# Mutations in a minibinder against TraJ

The target was the bacterial conjugal transfer transcriptional regulator TraJ.

Target sequence: MDDGKQVTRKSSPPIKVYCLPDEKEQIEAQARAAGLSSAAYLRQLGLGFEVRGILDYEKVDELAKISADLGRLGGLLKMWLSNDERLQQFSEAQIEKTIKVAMERIEEGQEEMRRVMQTVLMQQR

Starting binder sequence: SPFSFASPEEGTQGVVDLIAEGAPAAEVADLLEFLVEADRSGELRYSPRVRRAIRTLARLFREIANQ

A model of the two together, with the target as the first chain:
Amino acid sequence: MDDGKQVTRKSSPPIKVYCLPDEKEQIEAQARAAGLSSAAYLRQLGLGFEVRGILDYEKVDELAKISADLGRLGGLLKMWLSNDERLQQFSEAQIEKTIKVAMERIEEGQEEMRRVMQTVLMQQR
Amino acid sequence: SPFSFASPEEGTQGVVDLIAEGAPAAEVADLLEFLVEADRSGELRYSPRVRRAIRTLARLFREIANQ
Repeated sequence: MDDGKQVTRKSSPPIKVYCLPDEKEQIEAQARAAGLSSAAYLRQLGLGFEVRGILDYEKVDELAKISADLGRLGGLLKMWLSNDERLQQFSEAQIEKTIKVAMERIEEGQEEMRRVMQTVLMQQR
Repeated sequence: SPFSFASPEEGTQGVVDLIAEGAPAAEVADLLEFLVEADRSGELRYSPRVRRAIRTLARLFREIANQ
């Protein structure tokens, strides 16, 4: 009565992949960019699947947020530097605080994107 | 100098453009500090309100860049 036996990945013999240290580091980086374990990443590539990075979903949302913040900040600066009357209802302190908060969010997002781009560029080769 | 502007408006539009392009705070500060000096020297002339805004922004972006 062995028909009820379930075959799992853990119950199957693995494939060993021997790597140089820098090859291992690059494979691990590419798997992280795709949101996968190294094993899942290699398995998908070996089966002929196209592996899409996390960038396709989470980072698209983050790029849209950064772009919107840059647009709003650019518009605010344009109003201030052109002496726009719409800013007369706000104190300079309120404007400065808004700029500081916006820049902090933008710089955090840019740093995260820089880390992601480093990972993506290492996938080349 | 890496900056050259034909008018005061080109100078301030340059600040807006750098922000829209996502330039680092240090680069924005460099441009603003150039505009402060260009206004002081008479190369570019800004109204008192815009001059004050440029000087305030230069200090602000330099502070941010130094964090």

Every structure and outcome described here was predicted by computation, and none was measured.

## Trial 1: threonine 12 to valine, isoleucine 64 to serine

The binder's Thr12, in helix 1, rested on target Leu81, and its Ile64, in helix 3, on target Met103. Mutating both left predicted affinity essentially unchanged. Val12 kept the Leu81 contact, probably because valine resembles threonine in shape, while Ser64 only grazed target Met103 and Glu107. The starting sequence remained the working design, as only improvements were carried forward.

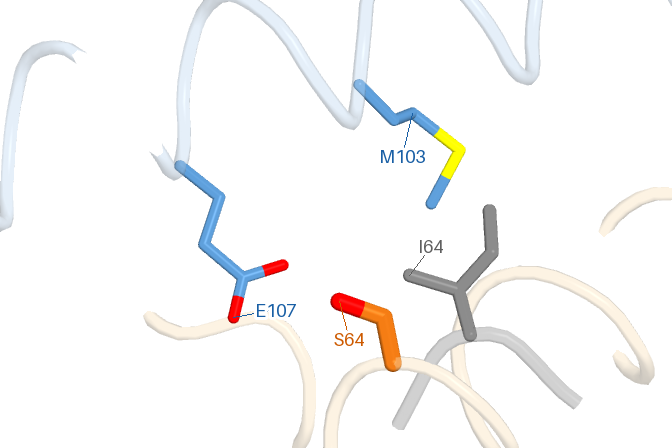
Isoleucine 64 to serine near Met103 and Glu107, with the old side chain gray, the new one orange and target residues blue. Throughout, dashed lines are the polar contacts of just the one model drawn; the text goes by what most predictions agree on, which may be fewer bonds.

## Trial 2: glycine 22 to leucine, glutamate 63 to tyrosine

The backbone of Gly22, in a binder loop, hydrogen-bonded to target Gln110, and Glu63 formed a salt bridge with target Lys100. Predicted affinity decreased sharply, and the variant could not be placed reliably. Loss of glycine's backbone freedom or of the charge pair may have been responsible.

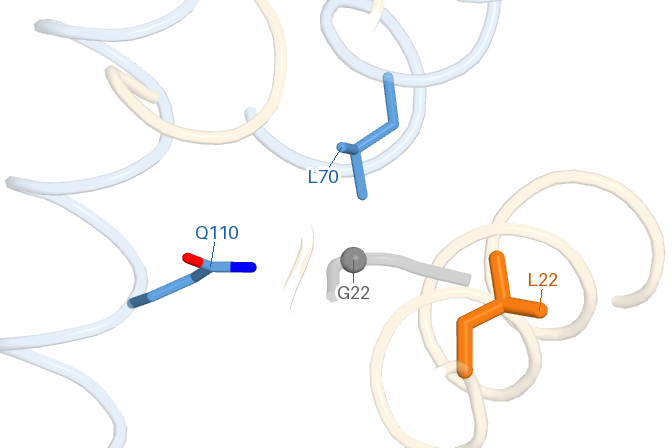
Glycine 22 to leucine, overlaid on the working design's pose, with target Leu70 and Gln110.

## Trial 3: arginine 49 to lysine, leucine 57 to valine

In helix 3, Arg49 hydrogen-bonded to target Asn83, and Leu57 nestled against target Leu77, Trp80 and Leu81. The pair of mutations was computed to be unfavorable, with an uncertain binding mode. Valine may have been too short for this hydrophobic patch, although the lysine could also have contributed.

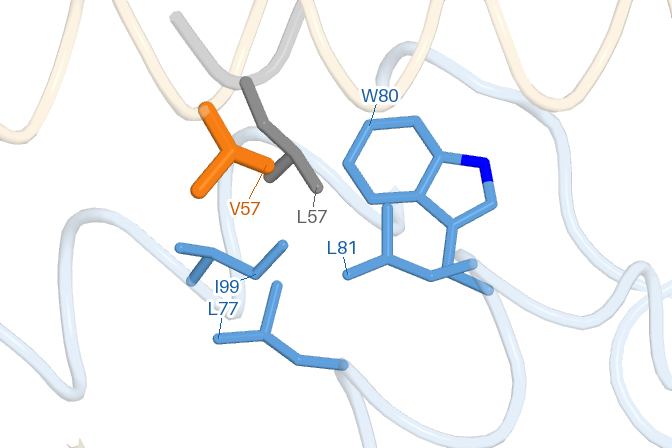
Leucine 57 to valine, with target Leu77, Trp80, Leu81 and Ile99.

## Trial 4: phenylalanine 61 to methionine, isoleucine 64 to arginine

Binder Phe61 touched target Leu77, Ile99 and Met103, sharing the last with Ile64. The mutations were computed to be roughly neutral and were not kept. Met61 retained only Met103, while Arg64 touched that residue and formed a salt bridge with target Glu107. The new charge pair may have offset the lost packing.

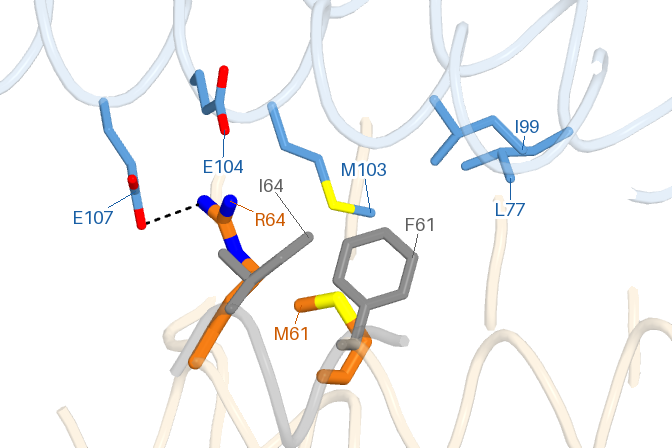
Phenylalanine 61 to methionine and isoleucine 64 to arginine, with target Leu77, Ile99, Met103 and Glu107.

## Trial 5: leucine 60 to phenylalanine

Leu60, in helix 3, lay against target Glu96, Ile99 and Lys100. This single mutation was predicted to destabilize the complex severely. No dependable structure emerged, but the rigid aromatic ring was plausibly too bulky to fit against the target helix.

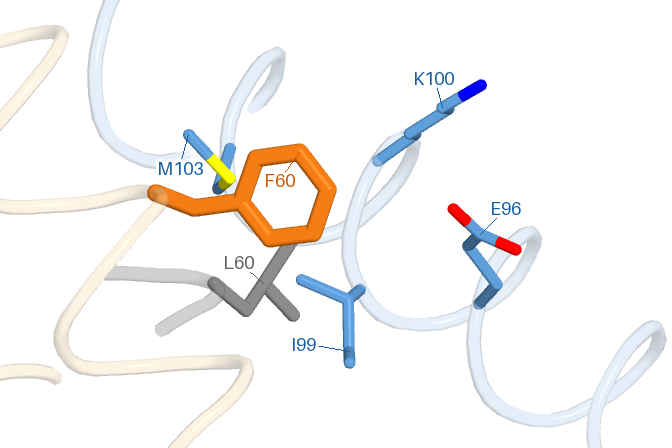
Leucine 60 to phenylalanine, with target Glu96, Ile99, Lys100 and Met103.

## Trial 6: isoleucine 64 to valine

Ile64, near the binder's C terminus, leaned on target Met103. Shortening it by one carbon decreased predicted affinity and left the binder's placement in doubt. The contacts did not explain this, since the still smaller serine had been tolerated in trial 1, albeit alongside another mutation.

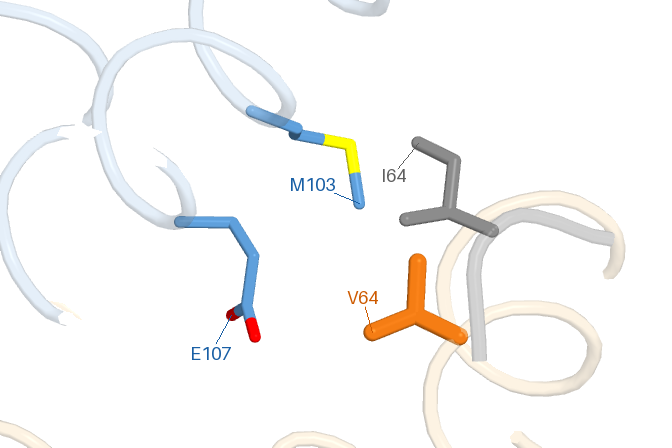
Isoleucine 64 to valine, with target Met103 and Glu107.

## Trial 7: glutamine 13 to tyrosine

Gln13, in helix 1, made only glancing contact with target Lys78. Tyrosine was computed to be unfavorable, and its contacts could not be assigned. A large ring may have been awkward at the rim, though such a faint original contact offered little evidence.

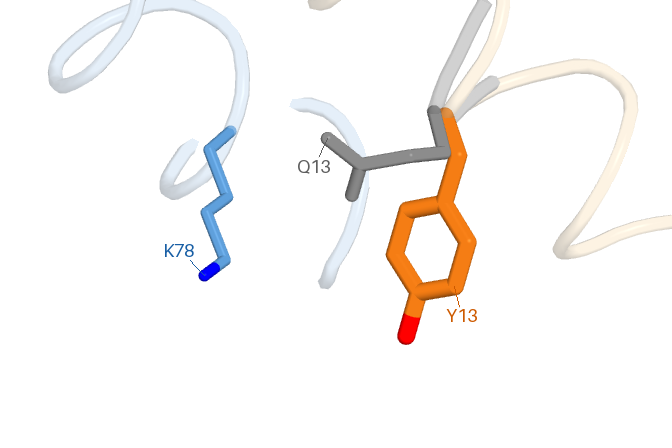
Glutamine 13 to tyrosine, beside target Lys78.

## Trial 8: arginine 52 to tyrosine, glutamate 63 to tyrosine

Binder Arg52 and Glu63 formed salt bridges with target Glu92 and Lys100, respectively. With tyrosine at both positions, predicted affinity decreased and the docking became uncertain. Neutral rings could not reproduce either charge pair, a likely cost that could not be apportioned between them.

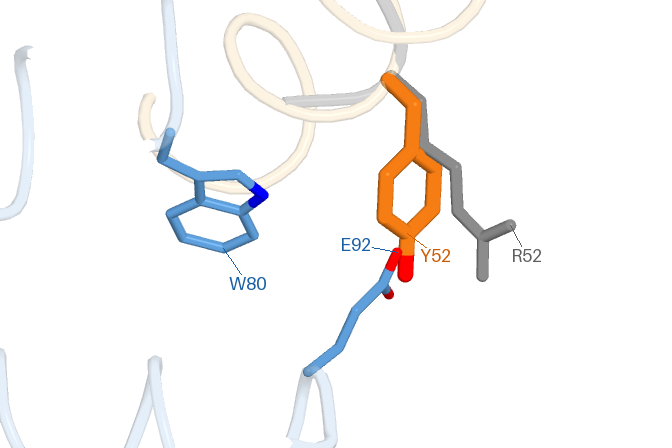
Arginine 52 to tyrosine, overlaid on the working design's pose, with target Trp80 and Glu92.

## Trial 9: threonine 56 to lysine

Thr56, midway along helix 3, sat against target Trp80 and Glu96. Lysine was predicted to destabilize the complex, and no clear arrangement resulted. Despite the target's nearby acidic groups, the site may have suited a compact residue better than a long, positively charged one.

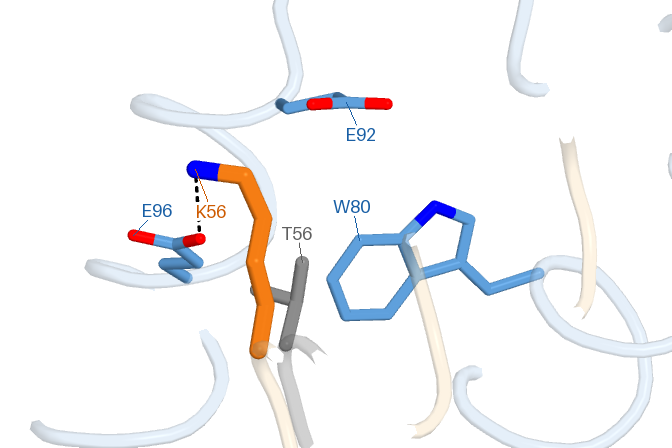
Threonine 56 to lysine, with target Trp80, Glu92 and Glu96.

## Trial 10: alanine 53 to arginine

Ala53, in helix 3, touched only target Trp80. Predicted affinity increased with arginine, which entered the working design. Arg53 lay against Trp80, hydrogen-bonded to its backbone and to target Asn83, and formed a salt bridge with target Glu92. Its long stem and charged tip apparently reached partners unavailable to alanine, outweighing packing lost by binder Val15, Arg49 and Val50.

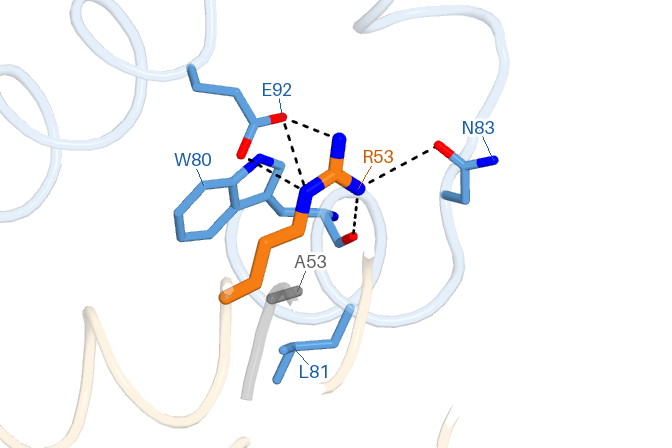
Alanine 53 to arginine, with target Trp80, Leu81, Asn83 and Glu92.

## Trial 11: isoleucine 19 to threonine, isoleucine 64 to methionine

Ile19, in helix 1, met target Leu73 and Leu77, while Ile64 now touched target Met103 and Glu107. The combination was computed to be strongly unfavorable and gave no trustworthy structure. A hydroxyl group facing leucines may have been costly, but the methionine's share was unknown.

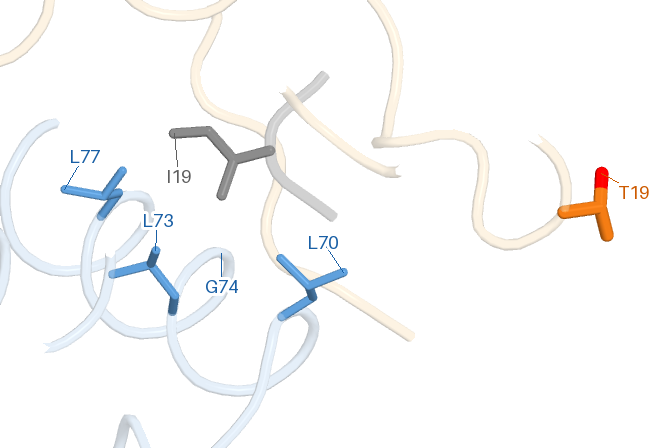
Isoleucine 19 to threonine, overlaid on the working design's pose, with target Leu70, Leu73, Gly74 and Leu77.

## Trial 12: valine 16 to asparagine

Val16, in helix 1, fitted against target Gly74, Leu77 and Lys78. The mutation decreased predicted affinity. Asn16 kept only the Lys78 contact, suggesting that a polar amide was poorly matched to the nonpolar surface formed by the glycine and leucine.

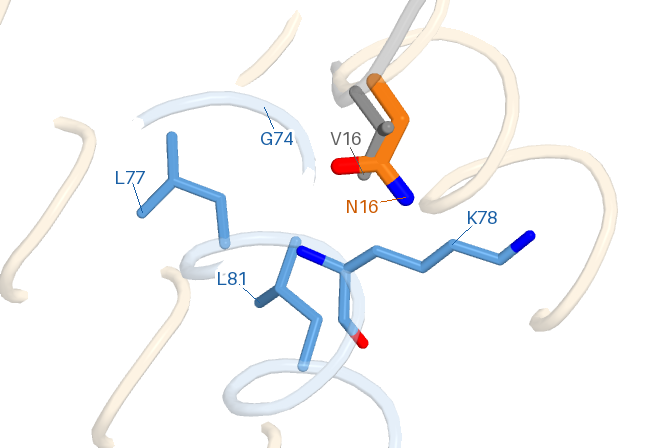
Valine 16 to asparagine, with target Gly74, Leu77, Lys78 and Leu81.

## Trial 13: leucine 60 to alanine, phenylalanine 61 to isoleucine

In the working design, Leu60 contacted target Ile99 and Lys100, and Phe61 contacted target Met103. A large decrease in predicted affinity followed the mutations, and the binding geometry was unresolved. Shrinking both neighbors at once probably removed too much hydrophobic surface from helix 3.

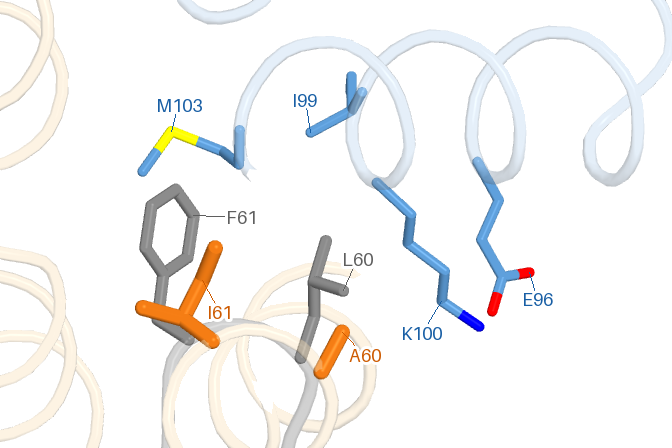
Leucine 60 to alanine and phenylalanine 61 to isoleucine, with target Glu96, Ile99, Lys100 and Met103.

## Trial 14: arginine 52 to valine, arginine 53 to isoleucine

Binder Arg52 by now only brushed target Glu92, whereas Arg53 engaged target Trp80, Asn83 and Glu92. Replacing both was predicted to destabilize the complex greatly, leaving no credible placement. Loss of the polar bonds made by Arg53 was a plausible cause, though this trial did not isolate it.

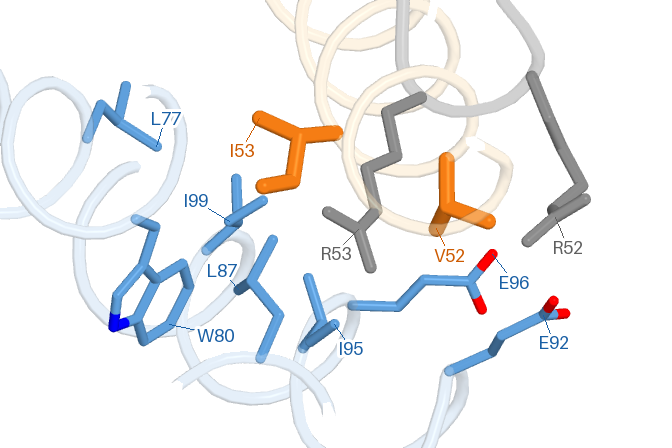
Arginine 52 to valine and arginine 53 to isoleucine, with target residues including Trp80, Glu92 and Glu96.

## Trial 15: threonine 12 to leucine, valine 16 to leucine

On successive turns of helix 1, Thr12 touched target Leu81, and Val16 touched target Gly74, Leu77 and Lys78. The leucines were computed to be highly unfavorable, and the interface could not be modeled with confidence. Extra bulk at either position may have held the binder and target helices apart.

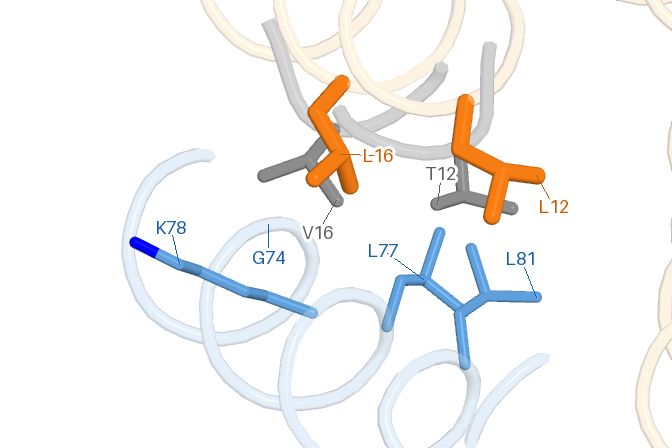
Threonine 12 to leucine and valine 16 to leucine, with target Gly74, Leu77, Lys78 and Leu81.

## Trial 16: isoleucine 19 to valine

Binder Ile19 rested on target Leu73 and Leu77. Valine was predicted to stabilize the complex and joined the working design. It touched the same leucines, so the contacts alone did not explain the gain; a smaller, still nonpolar side chain may simply have fitted more comfortably.

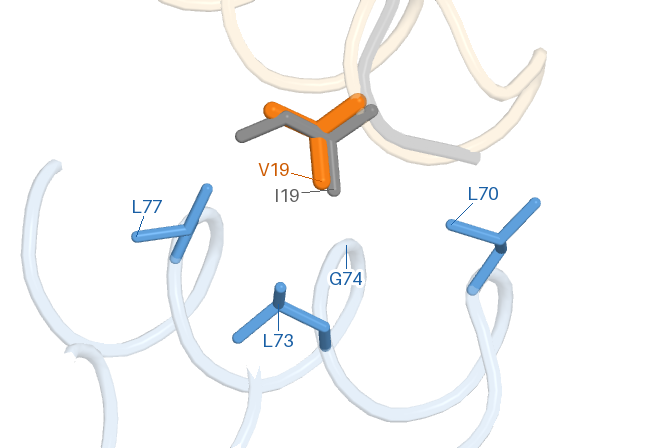
Isoleucine 19 to valine, with target Leu70, Leu73, Gly74 and Leu77.

## Trial 17: arginine 53 to alanine

Binder Arg53 linked target Trp80, Asn83 and Glu92. When it reverted to alanine, predicted affinity decreased. Ala53 kept only the packing against Trp80, and although binder Val15, Arg49 and Val50 regained contacts, these apparently could not replace the hydrogen bonds and salt bridge. Arginine stayed.

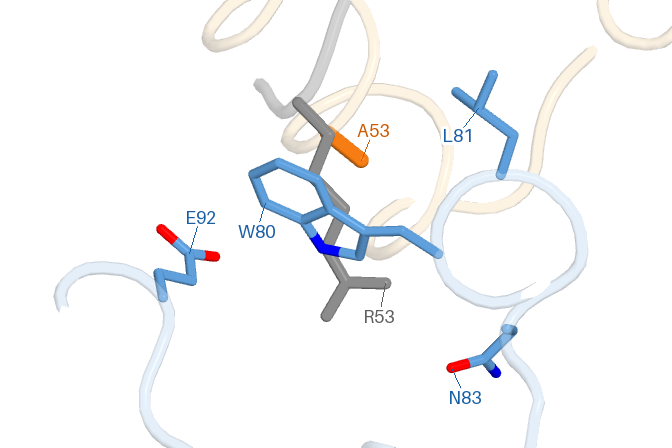
Arginine 53 to alanine, with target Trp80, Leu81, Asn83 and Glu92.

## Trial 18: alanine 20 to glutamate, isoleucine 64 to serine

Ala20, in helix 1, scarcely reached target Leu70, and Ile64 lay on target Met103 and Glu107. The pair was computed to be favorable, and both mutations passed into the working design. Glu20 settled against target Gly74, while Ser64 only skimmed Met103. Binder Leu60 shifted from target Ile99 to Met103, and Phe61 regained target Leu77. Either the added contact or this repacking could have helped, and neither mutation was tested alone.

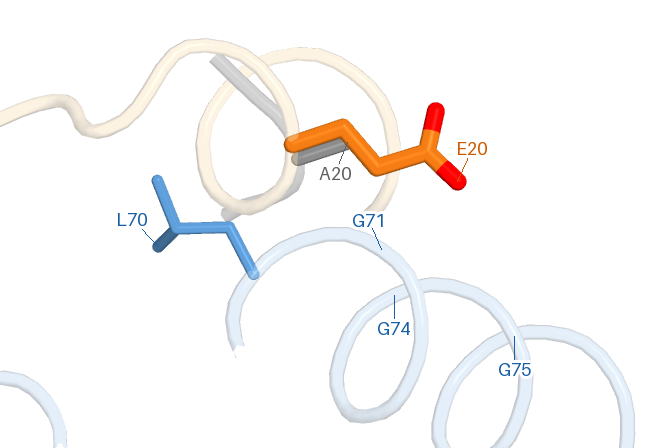
Alanine 20 to glutamate, with target Leu70, Gly71, Gly74 and Gly75.

## Trial 19: arginine 59 to isoleucine

Arg59, in helix 3, formed a salt bridge with target Glu96. Predicted affinity hardly moved, and the mutation was not kept. Ile59 had no consistent contact with the target, suggesting that the bridge contributed little, as is common for charge pairs exposed to water.

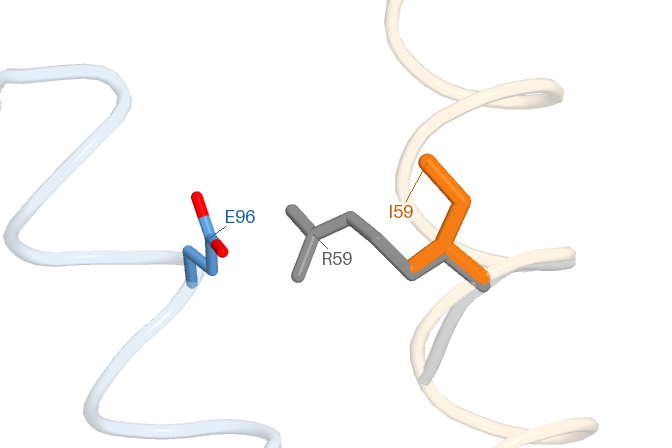
Arginine 59 to isoleucine, beside target Glu96.

## The final design and what TraJ favored

The best design came from trial 18 and combined isoleucine 19 to valine, alanine 20 to glutamate, alanine 53 to arginine and isoleucine 64 to serine. Its predicted affinity was far above that of the starting binder, and its interface was modeled with confidence.

Final binder sequence: SPFSFASPEEGTQGVVDLVEEGAPAAEVADLLEFLVEADRSGELRYSPRVRRRIRTLARLFRESANQ

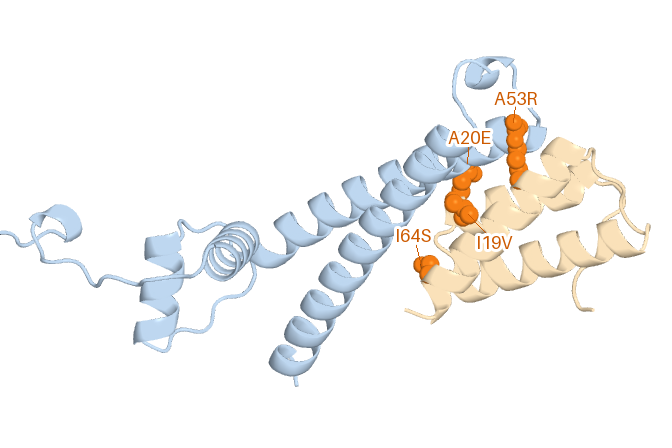
The final complex, with the target pale blue, the binder pale orange and side chains that differ from the start as orange spheres.

On binder helix 1, the predictions favored compact side chains against the target stretch from Leu73 to Leu81: threonine or perhaps valine at 12, and valine at 16 and 19. Glutamate at 20 was favorable together with serine at 64. On helix 3, the clearest preference was for arginine at 53, joining target Trp80, Asn83 and Glu92. Beside it, the favored designs kept a compact Thr56 and the hydrophobic Leu57, Leu60 and Phe61, which together covered target Leu77, Trp80, Leu81, Ile99 and Met103. The salt bridge from position 59 appeared dispensable.

Single mutations argued against tyrosine at 13, asparagine at 16, alanine at 53, lysine at 56, phenylalanine at 60 and valine at 64. More tentatively, because the evidence came from pairs, the predictions disfavored enlarging 12 and 16, making 19 polar, shrinking the hydrophobic residues at 57, 60 and 61, or replacing binder Gly22 and Glu63 with bulky side chains.